Editing a minibinder against Exposporium protein D

Bacillus exosporium protein D poses a mixed chemical problem. The site lies largely on beta strands, where hydrophobic side chains sit among acidic and basic ones, so a binder must cover greasy surface while accommodating the charges and backbone groups beside it. Every structure and outcome here is computed, and nothing said about binding comes from a measurement.

Target sequence: MADYFLKNEKKYYKKNDRPCNSSNSDSNNCFIQNYTIFGTGDTPQDLDITTGIPRTVFENFTENHNKTLIKFSFSPAFATTIRLTIARLNHRSPLIFTLTPGDIKTFLVEDVLSITFSDTVAPSTLNLFIQQTNCICCSNSNNDESYYYNSCNDAY

Starting binder, 69 residues: GIVEVNIAGLTDEEIAREFERVRRELLEAMRRRGRDSEAEIRMALEPLAEAFESAKKDGSVEIIAVFDD

The predicted pose of the binder on its target:
Amino acid sequence: MADYFLKNEKKYYKKNDRPCNSSNSDSNNCFIQNYTIFGTGDTPQDLDITTGIPRTVFENFTENHNKTLIKFSFSPAFATTIRLTIARLNHRSPLIFTLTPGDIKTFLVEDVLSITFSDTVAPSTLNLFIQQTNCICCSNSNNDESYYYNSCNDAY
Amino acid sequence: GIVEVNIAGLTDEEIAREFERVRRELLEAMRRRGRDSEAEIRMALEPLAEAFESAKKDGSVEIIAVFDD
């Protein structure tokens, strides 16, 4: 469960020993943070995809701005395609890409809500790395609790 | 907008020119949407630079950048 609350239409996340910790800071400071969504550290991992079983590897429950990096390698040894489906914030239709054996591609997509791999006609494997970049802004609450929120642009 | 770049067979200088082209297009799109604060610009440019460096290093031949106009 994400530990957050809403204030002024912004989501604030519970602070955990992170860069918002400046002694005597009362200002909203923003910084960029990267999360590995799929992979270990900076290393891609294999994702196995079975016919009839979609693999949703990411869902964004915060619905905040992000830039999501999707890097994959699809071995030419496989005999199927893979459908990549990317839902985005404030878009009714998802992005749909067909991944073909032999592809080595990098996607950079704004405001991703979910990432799903599906529709193989034979078992396949992707070597996959997904990293998300968010803007984290810190705000001190009225109760001396420090929280941060995931938005660099308050004009939403 | 979707911007596609194929870097197969490009020199480092040619890849740098493609990076600057995509960077310019991305920043213009952000400005049109009013998302051009310093923090927003950094949030977009850091992963873009990472995408290009990773593609050079790991042999990715195509980079696809997708952003609103």
């Amino acid at each position: 469960m994400a530990d957050y609350f809403l204030k002024n239409e912004k989501k604030y996340y519970k602070k955990n020993d992170r860069p918002c910790n400046s002694s005597n800071s009362d200002s909203n400071n923003c910084f960029i943070q990267n999360y590995t969504i799929f992979g270990t550290g900076d290393t891609p991992q294999d994702l196995d995809i079975t016919t009839g079983i979609p693999r949703t590897v990411f869902e964004n429950f915060t619905e905040n701005h992000n830039k999501t990096l999707i890097k994959f390698s699809f071995s030419p040894a496989f005999a199927t395609t893979i459908r990549l489906t990317i839902a985005r914030l404030n878009h009714r239709s998802p992005l749909i890409f067909t991944l073909t054996p032999g592809d080595i591609k990098t996607f950079l997509v704004e405001d991703v809500l979910s990432i799903t791999f599906s529709d193989t006609v034979a078992p396949s494997t992707l070597n996959l790395f997904i990293q998300q970049t968010n803007c984290i802004c810190c705000s001190n609450s009225n109760n001396d609790e420090s929280y941060y929120y995931n938005s660099c642009n308050d004009a939403y | 907008g979707i911007v596609e770049v194929n870097i197969a067979g490009l020199t480092d200088e040619e890849i740098a020119r493609e990076f600057e082209r995509v960077r310019r297009e991305l920043l213009e799109a952000m400005r049109r949407r009013g998302r051009d604060s310093e923090a927003e610009i950094r949030m977009a440019l850091e992963p873009l630079a990472e995408a290009f460096e990773s593609a050079k290093k790991d042999g990715s031949v195509e980079i696809i950048a997708v952003f609103d106009d």

Each round edits the current lead, initially the starting binder, and only a superior design replaces it.

Round 1. What follows from E to T at position 4, a first-strand site with no stable target contact?

Prediction: The design is superior by the score and becomes the current lead. T4 makes no lasting contact either. Binder M43 gains packing against target N66, but the contacts do not clearly explain the improvement.

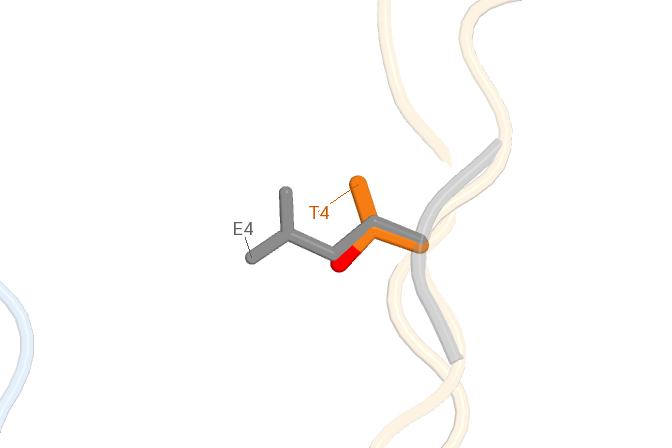
E to T at position 4, with the old side chain gray and the new one orange; target residues, blue elsewhere, are too distant to appear. These views use one predicted model apiece and draw its polar contacts as dashes; some don't hold up in repeat predictions, and the text doesn't count them.

Round 2. In the first helix, binder R33 forms a salt bridge with target E110. What does R to K at position 33 do?

Prediction: The score is essentially unchanged. Lysine loses the bridge, which suggests that this pairing contributes little.

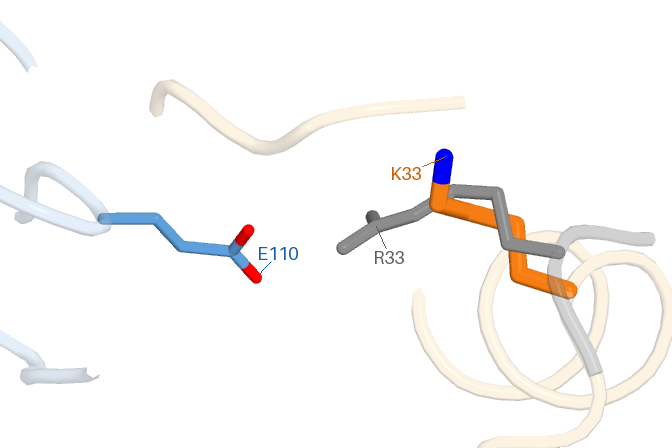
R to K at position 33, beside target E110.

Round 3. On the second strand, binder E62 packs and forms a salt bridge with target K105, while its backbone pairs with target T106. How does E to Q at position 62 fare?

Prediction: It is about level with the current lead. Glutamine keeps the packing and pairing and hydrogen-bonds to K105, so a neutral polar partner seems sufficient.

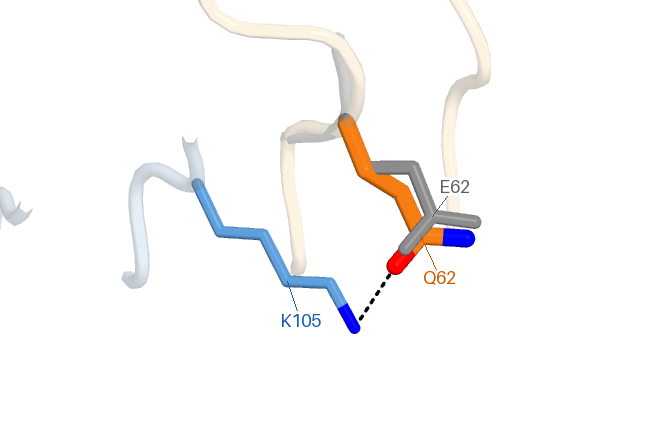
E to Q at position 62, beside target K105.

Round 4. What about E to R at position 62, again replacing the partner of target K105?

Prediction: By the score, this is far inferior. Backbone pairing survives, but arginine brings a positive charge close to K105, and binder P47, S60 and I64 each lose a contact. Repulsion is the likely cause.

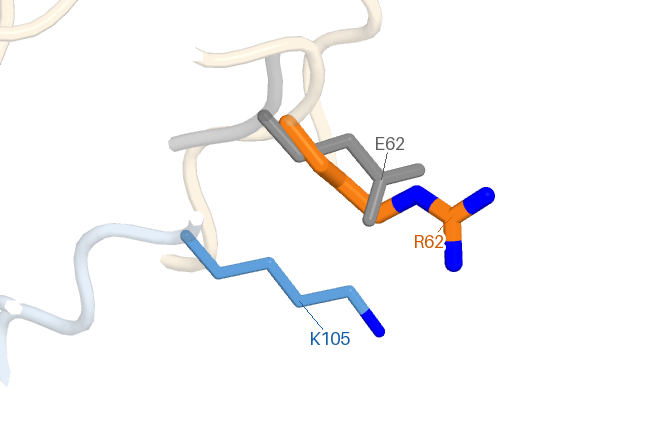
E to R at position 62, beside target K105.

Round 5. In the second helix, binder M43 lies against a target patch including I32, H65, K67, T133 and C135. Second-strand F67 grazes target E110. What comes of M to R at position 43 with F to L at position 67?

Prediction: The pair is far inferior by the score. The binder shifts, R43 meets target N153 and Y156 instead, and L67 has no lasting contact. The patch may disfavor a positive charge, but neither edit is tested alone.

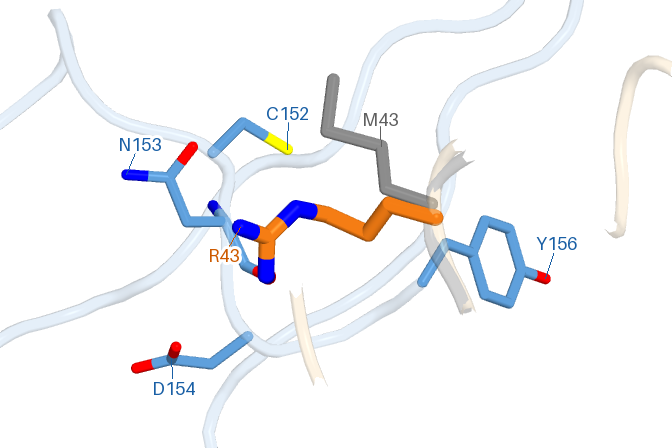
M to R at position 43 near target C152, N153, D154 and Y156, with the old binder overlaid on the new pose.

Round 6. Binder E50, in the second helix, touches target L69 and hydrogen-bonds to target Q131. What does E to F at position 50 bring?

Prediction: The score hardly moves. The ring rests against target D42, L69 and F129, perhaps offsetting the lost hydrogen bond.

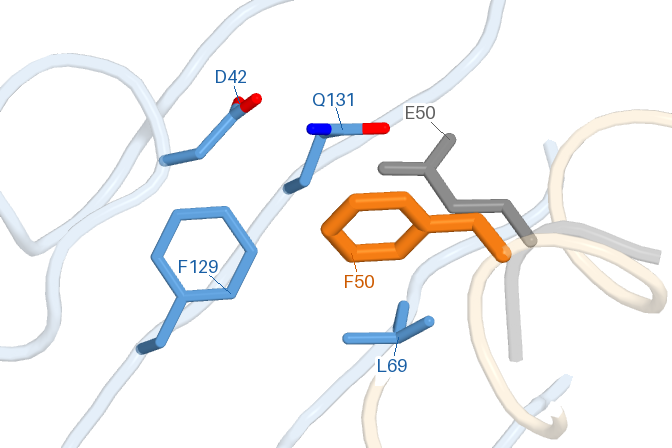
E to F at position 50, among target D42, L69, F129 and Q131.

Round 7. Second-strand V66 packs against target L95 and V109, and pairs its backbone with target L108 and E110. How does V to W at position 66 turn out?

Prediction: Tryptophan is far inferior by the score. It keeps those contacts and reaches target R88, while binder I64 loses target K105. The ring may be too bulky, though the contacts hardly explain so large a drop.

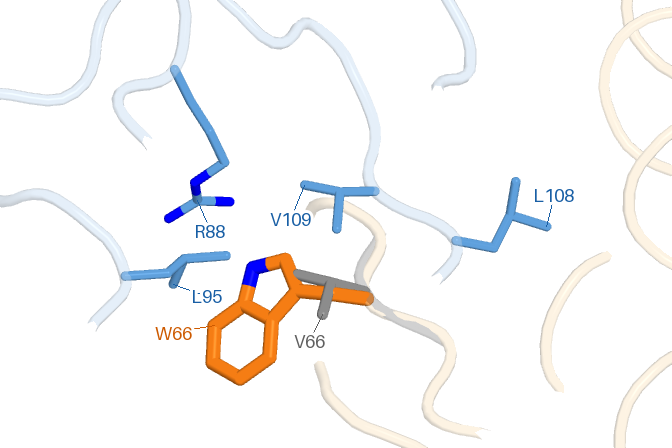
V to W at position 66, among target R88, L95, L108 and V109.

Round 8. What happens with M to W at position 43, where methionine covers the patch around target I32 and T133?

Prediction: Superior by the score, this design becomes the current lead. Tryptophan covers the same residues and adds a hydrogen bond to the backbone of target T133. Its ring NH, a donor that methionine lacks, may account for the gain.

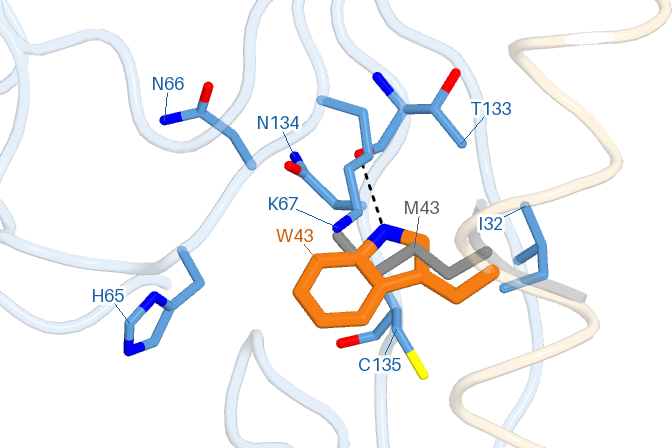
M to W at position 43, among target I32, H65, N66, K67, T133, N134 and C135.

Round 9. Second-helix S54 hydrogen-bonds to target K71. What is the effect of S to E at position 54?

Prediction: The result is inferior by the score, although glutamate forms a salt bridge with K71. Binder D58 already pairs with that lysine, so a second acid may add more crowding than attraction.

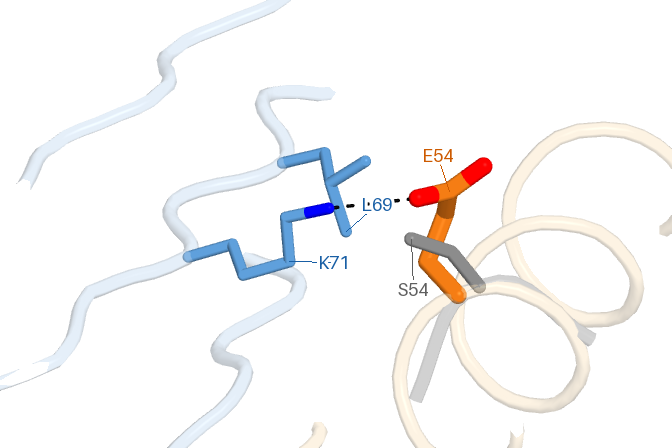
S to E at position 54, beside target L69 and K71.

Round 10. Binder loop residue S60 touches target I104 and K105 and hydrogen-bonds to target T106, which second-strand I63 only brushes. What follows from S to Q at position 60 with I to Q at position 63?

Prediction: Together they are inferior by the score. Q60 scarcely reaches I104, Q63 takes over backbone pairing with T106, and binder E62 moves to I104, losing its salt bridge. This slip in strand register probably hurts, though the edits cannot be separated.

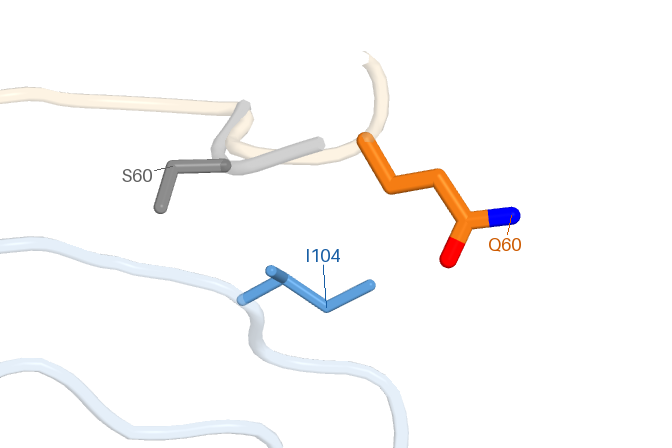
S to Q at position 60 near target I104, with the old binder overlaid on the new pose.

Round 11. Binder S54 hydrogen-bonds to target K71, and binder F67 leans on target E110. What about S to A at position 54 with F to Y at position 67?

Prediction: This combination is far inferior by the score. Alanine gives up the hydrogen bond, while tyrosine still touches E110. Either the missing hydroxyl or the added one could be responsible.

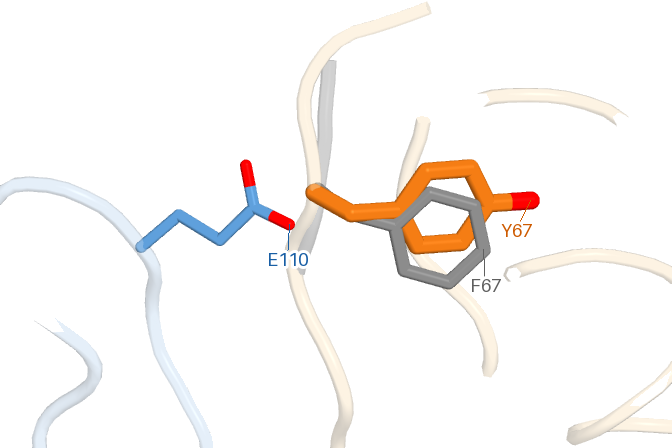
F to Y at position 67, beside target E110.

Round 12. Second-helix D58 forms a salt bridge with target K71. How does D to S at position 58 compare?

Prediction: It roughly ties with the current lead. Serine still touches K71, and binder A51 gains contact with target L108, so the bridge appears dispensable.

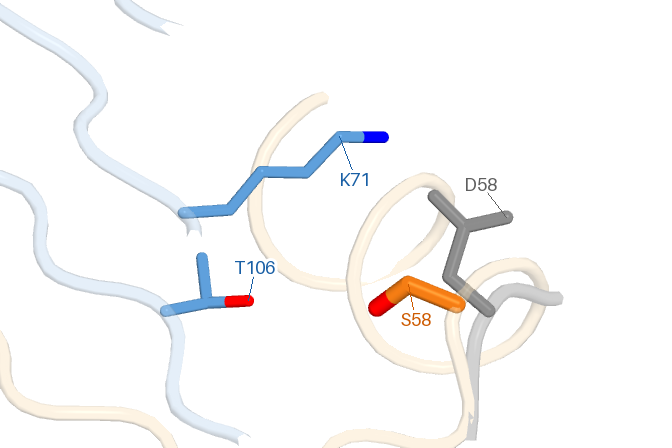
D to S at position 58, beside target K71 and T106.

Round 13. What does E to V at position 62 do, replacing the acid paired with target K105?

Prediction: Valine is inferior by the score. Packing against K105 and backbone pairing persist, but binder W43 and I64 each lose a contact. Unlike glutamate or glutamine, valine offers the lysine no polar partner, which plausibly explains the difference.

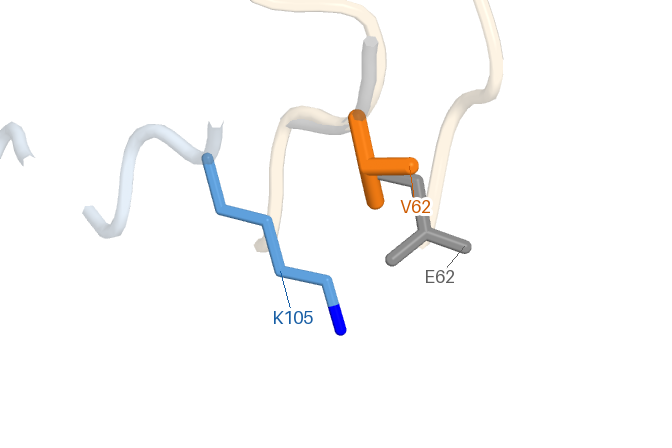
E to V at position 62, beside target K105.

Round 14. In the binder's loops, V61 pairs its backbone with target I104, while D68 bonds to target R88, H91 and E110 but sits near the negative charges of target E110 and D111. What comes of V to Q at position 61 with D to N at position 68?

Prediction: The design is superior by the score, and both edits enter the current lead. Q61 adds hydrogen bonds to the backbone of target G102 and I104. N68 gives up R88 and H91 but hydrogen-bonds to E110 and D111. New bonds, relief of repulsion or both may help.

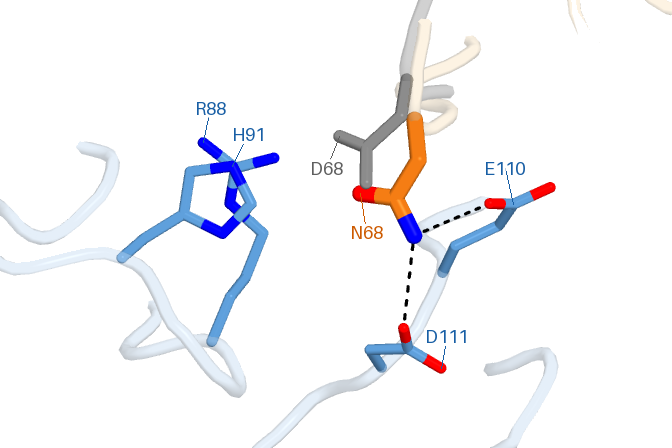
D to N at position 68, among target R88, H91, E110 and D111.

Round 15. Binder W43 spans the patch around target I32 and bonds to the backbone of target T133. How does W to N at position 43 fare?

Prediction: The score stays about the same, although asparagine touches only target C152. The contacts do not explain this tolerance, which cautions against treating tryptophan's packing as essential.

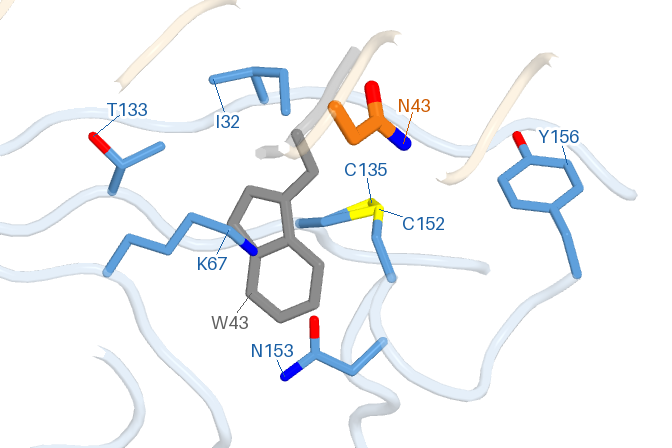
W to N at position 43, with target residues including I32, T133 and C152.

Round 16. Second-helix P47 rests against target K67, L108 and T133. What follows from P to V at position 47?

Prediction: The two designs are comparable by the score. Valine retains K67 and L108, so either compact nonpolar residue seems adequate.

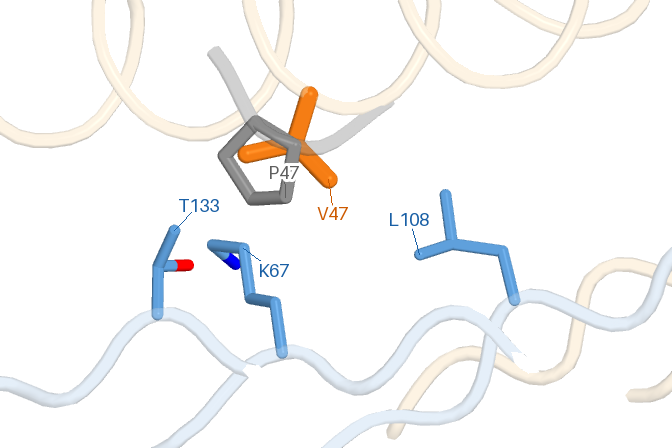
P to V at position 47, among target K67, L108 and T133.

The best design is the one from round 14, far superior to the start by the score and with a confidently predicted interface. It carries T4, W43, Q61 and N68.

Final binder: GIVTVNIAGLTDEEIAREFERVRRELLEAMRRRGRDSEAEIRWALEPLAEAFESAKKDGSQEIIAVFND

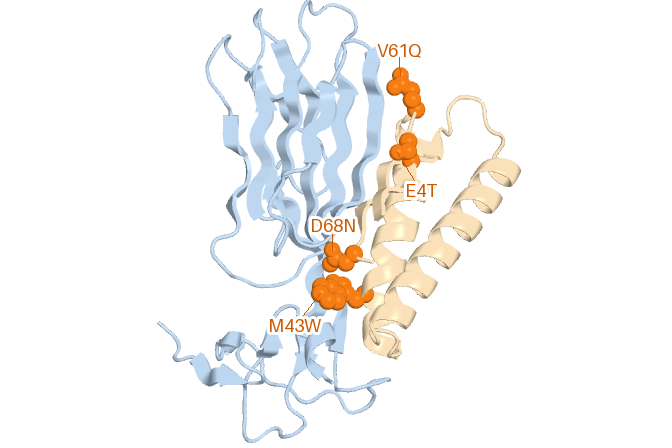
The final complex, with the target pale blue, the binder pale orange and side chains that differ from the start as orange spheres.

The predictions favor a binder strand paired in register with target residues I104 to E110. Binder position 62 suits glutamate or glutamine facing target K105, while binder I64 and V66 supply hydrophobic packing. Amides at binder positions 61 and 68 are favored as a pair. On the second helix, tryptophan at 43 is preferred to methionine, though asparagine does about as well as tryptophan, and position 47 accepts proline or valine. The salt bridges from binder positions 33 and 58 appear optional.

The predictions argue against arginine or valine at binder position 62, tryptophan at 66 and glutamate at 54. On the weaker evidence of paired edits, they also favor avoiding arginine at 43 and keeping the binder's S54, S60, I63 and F67.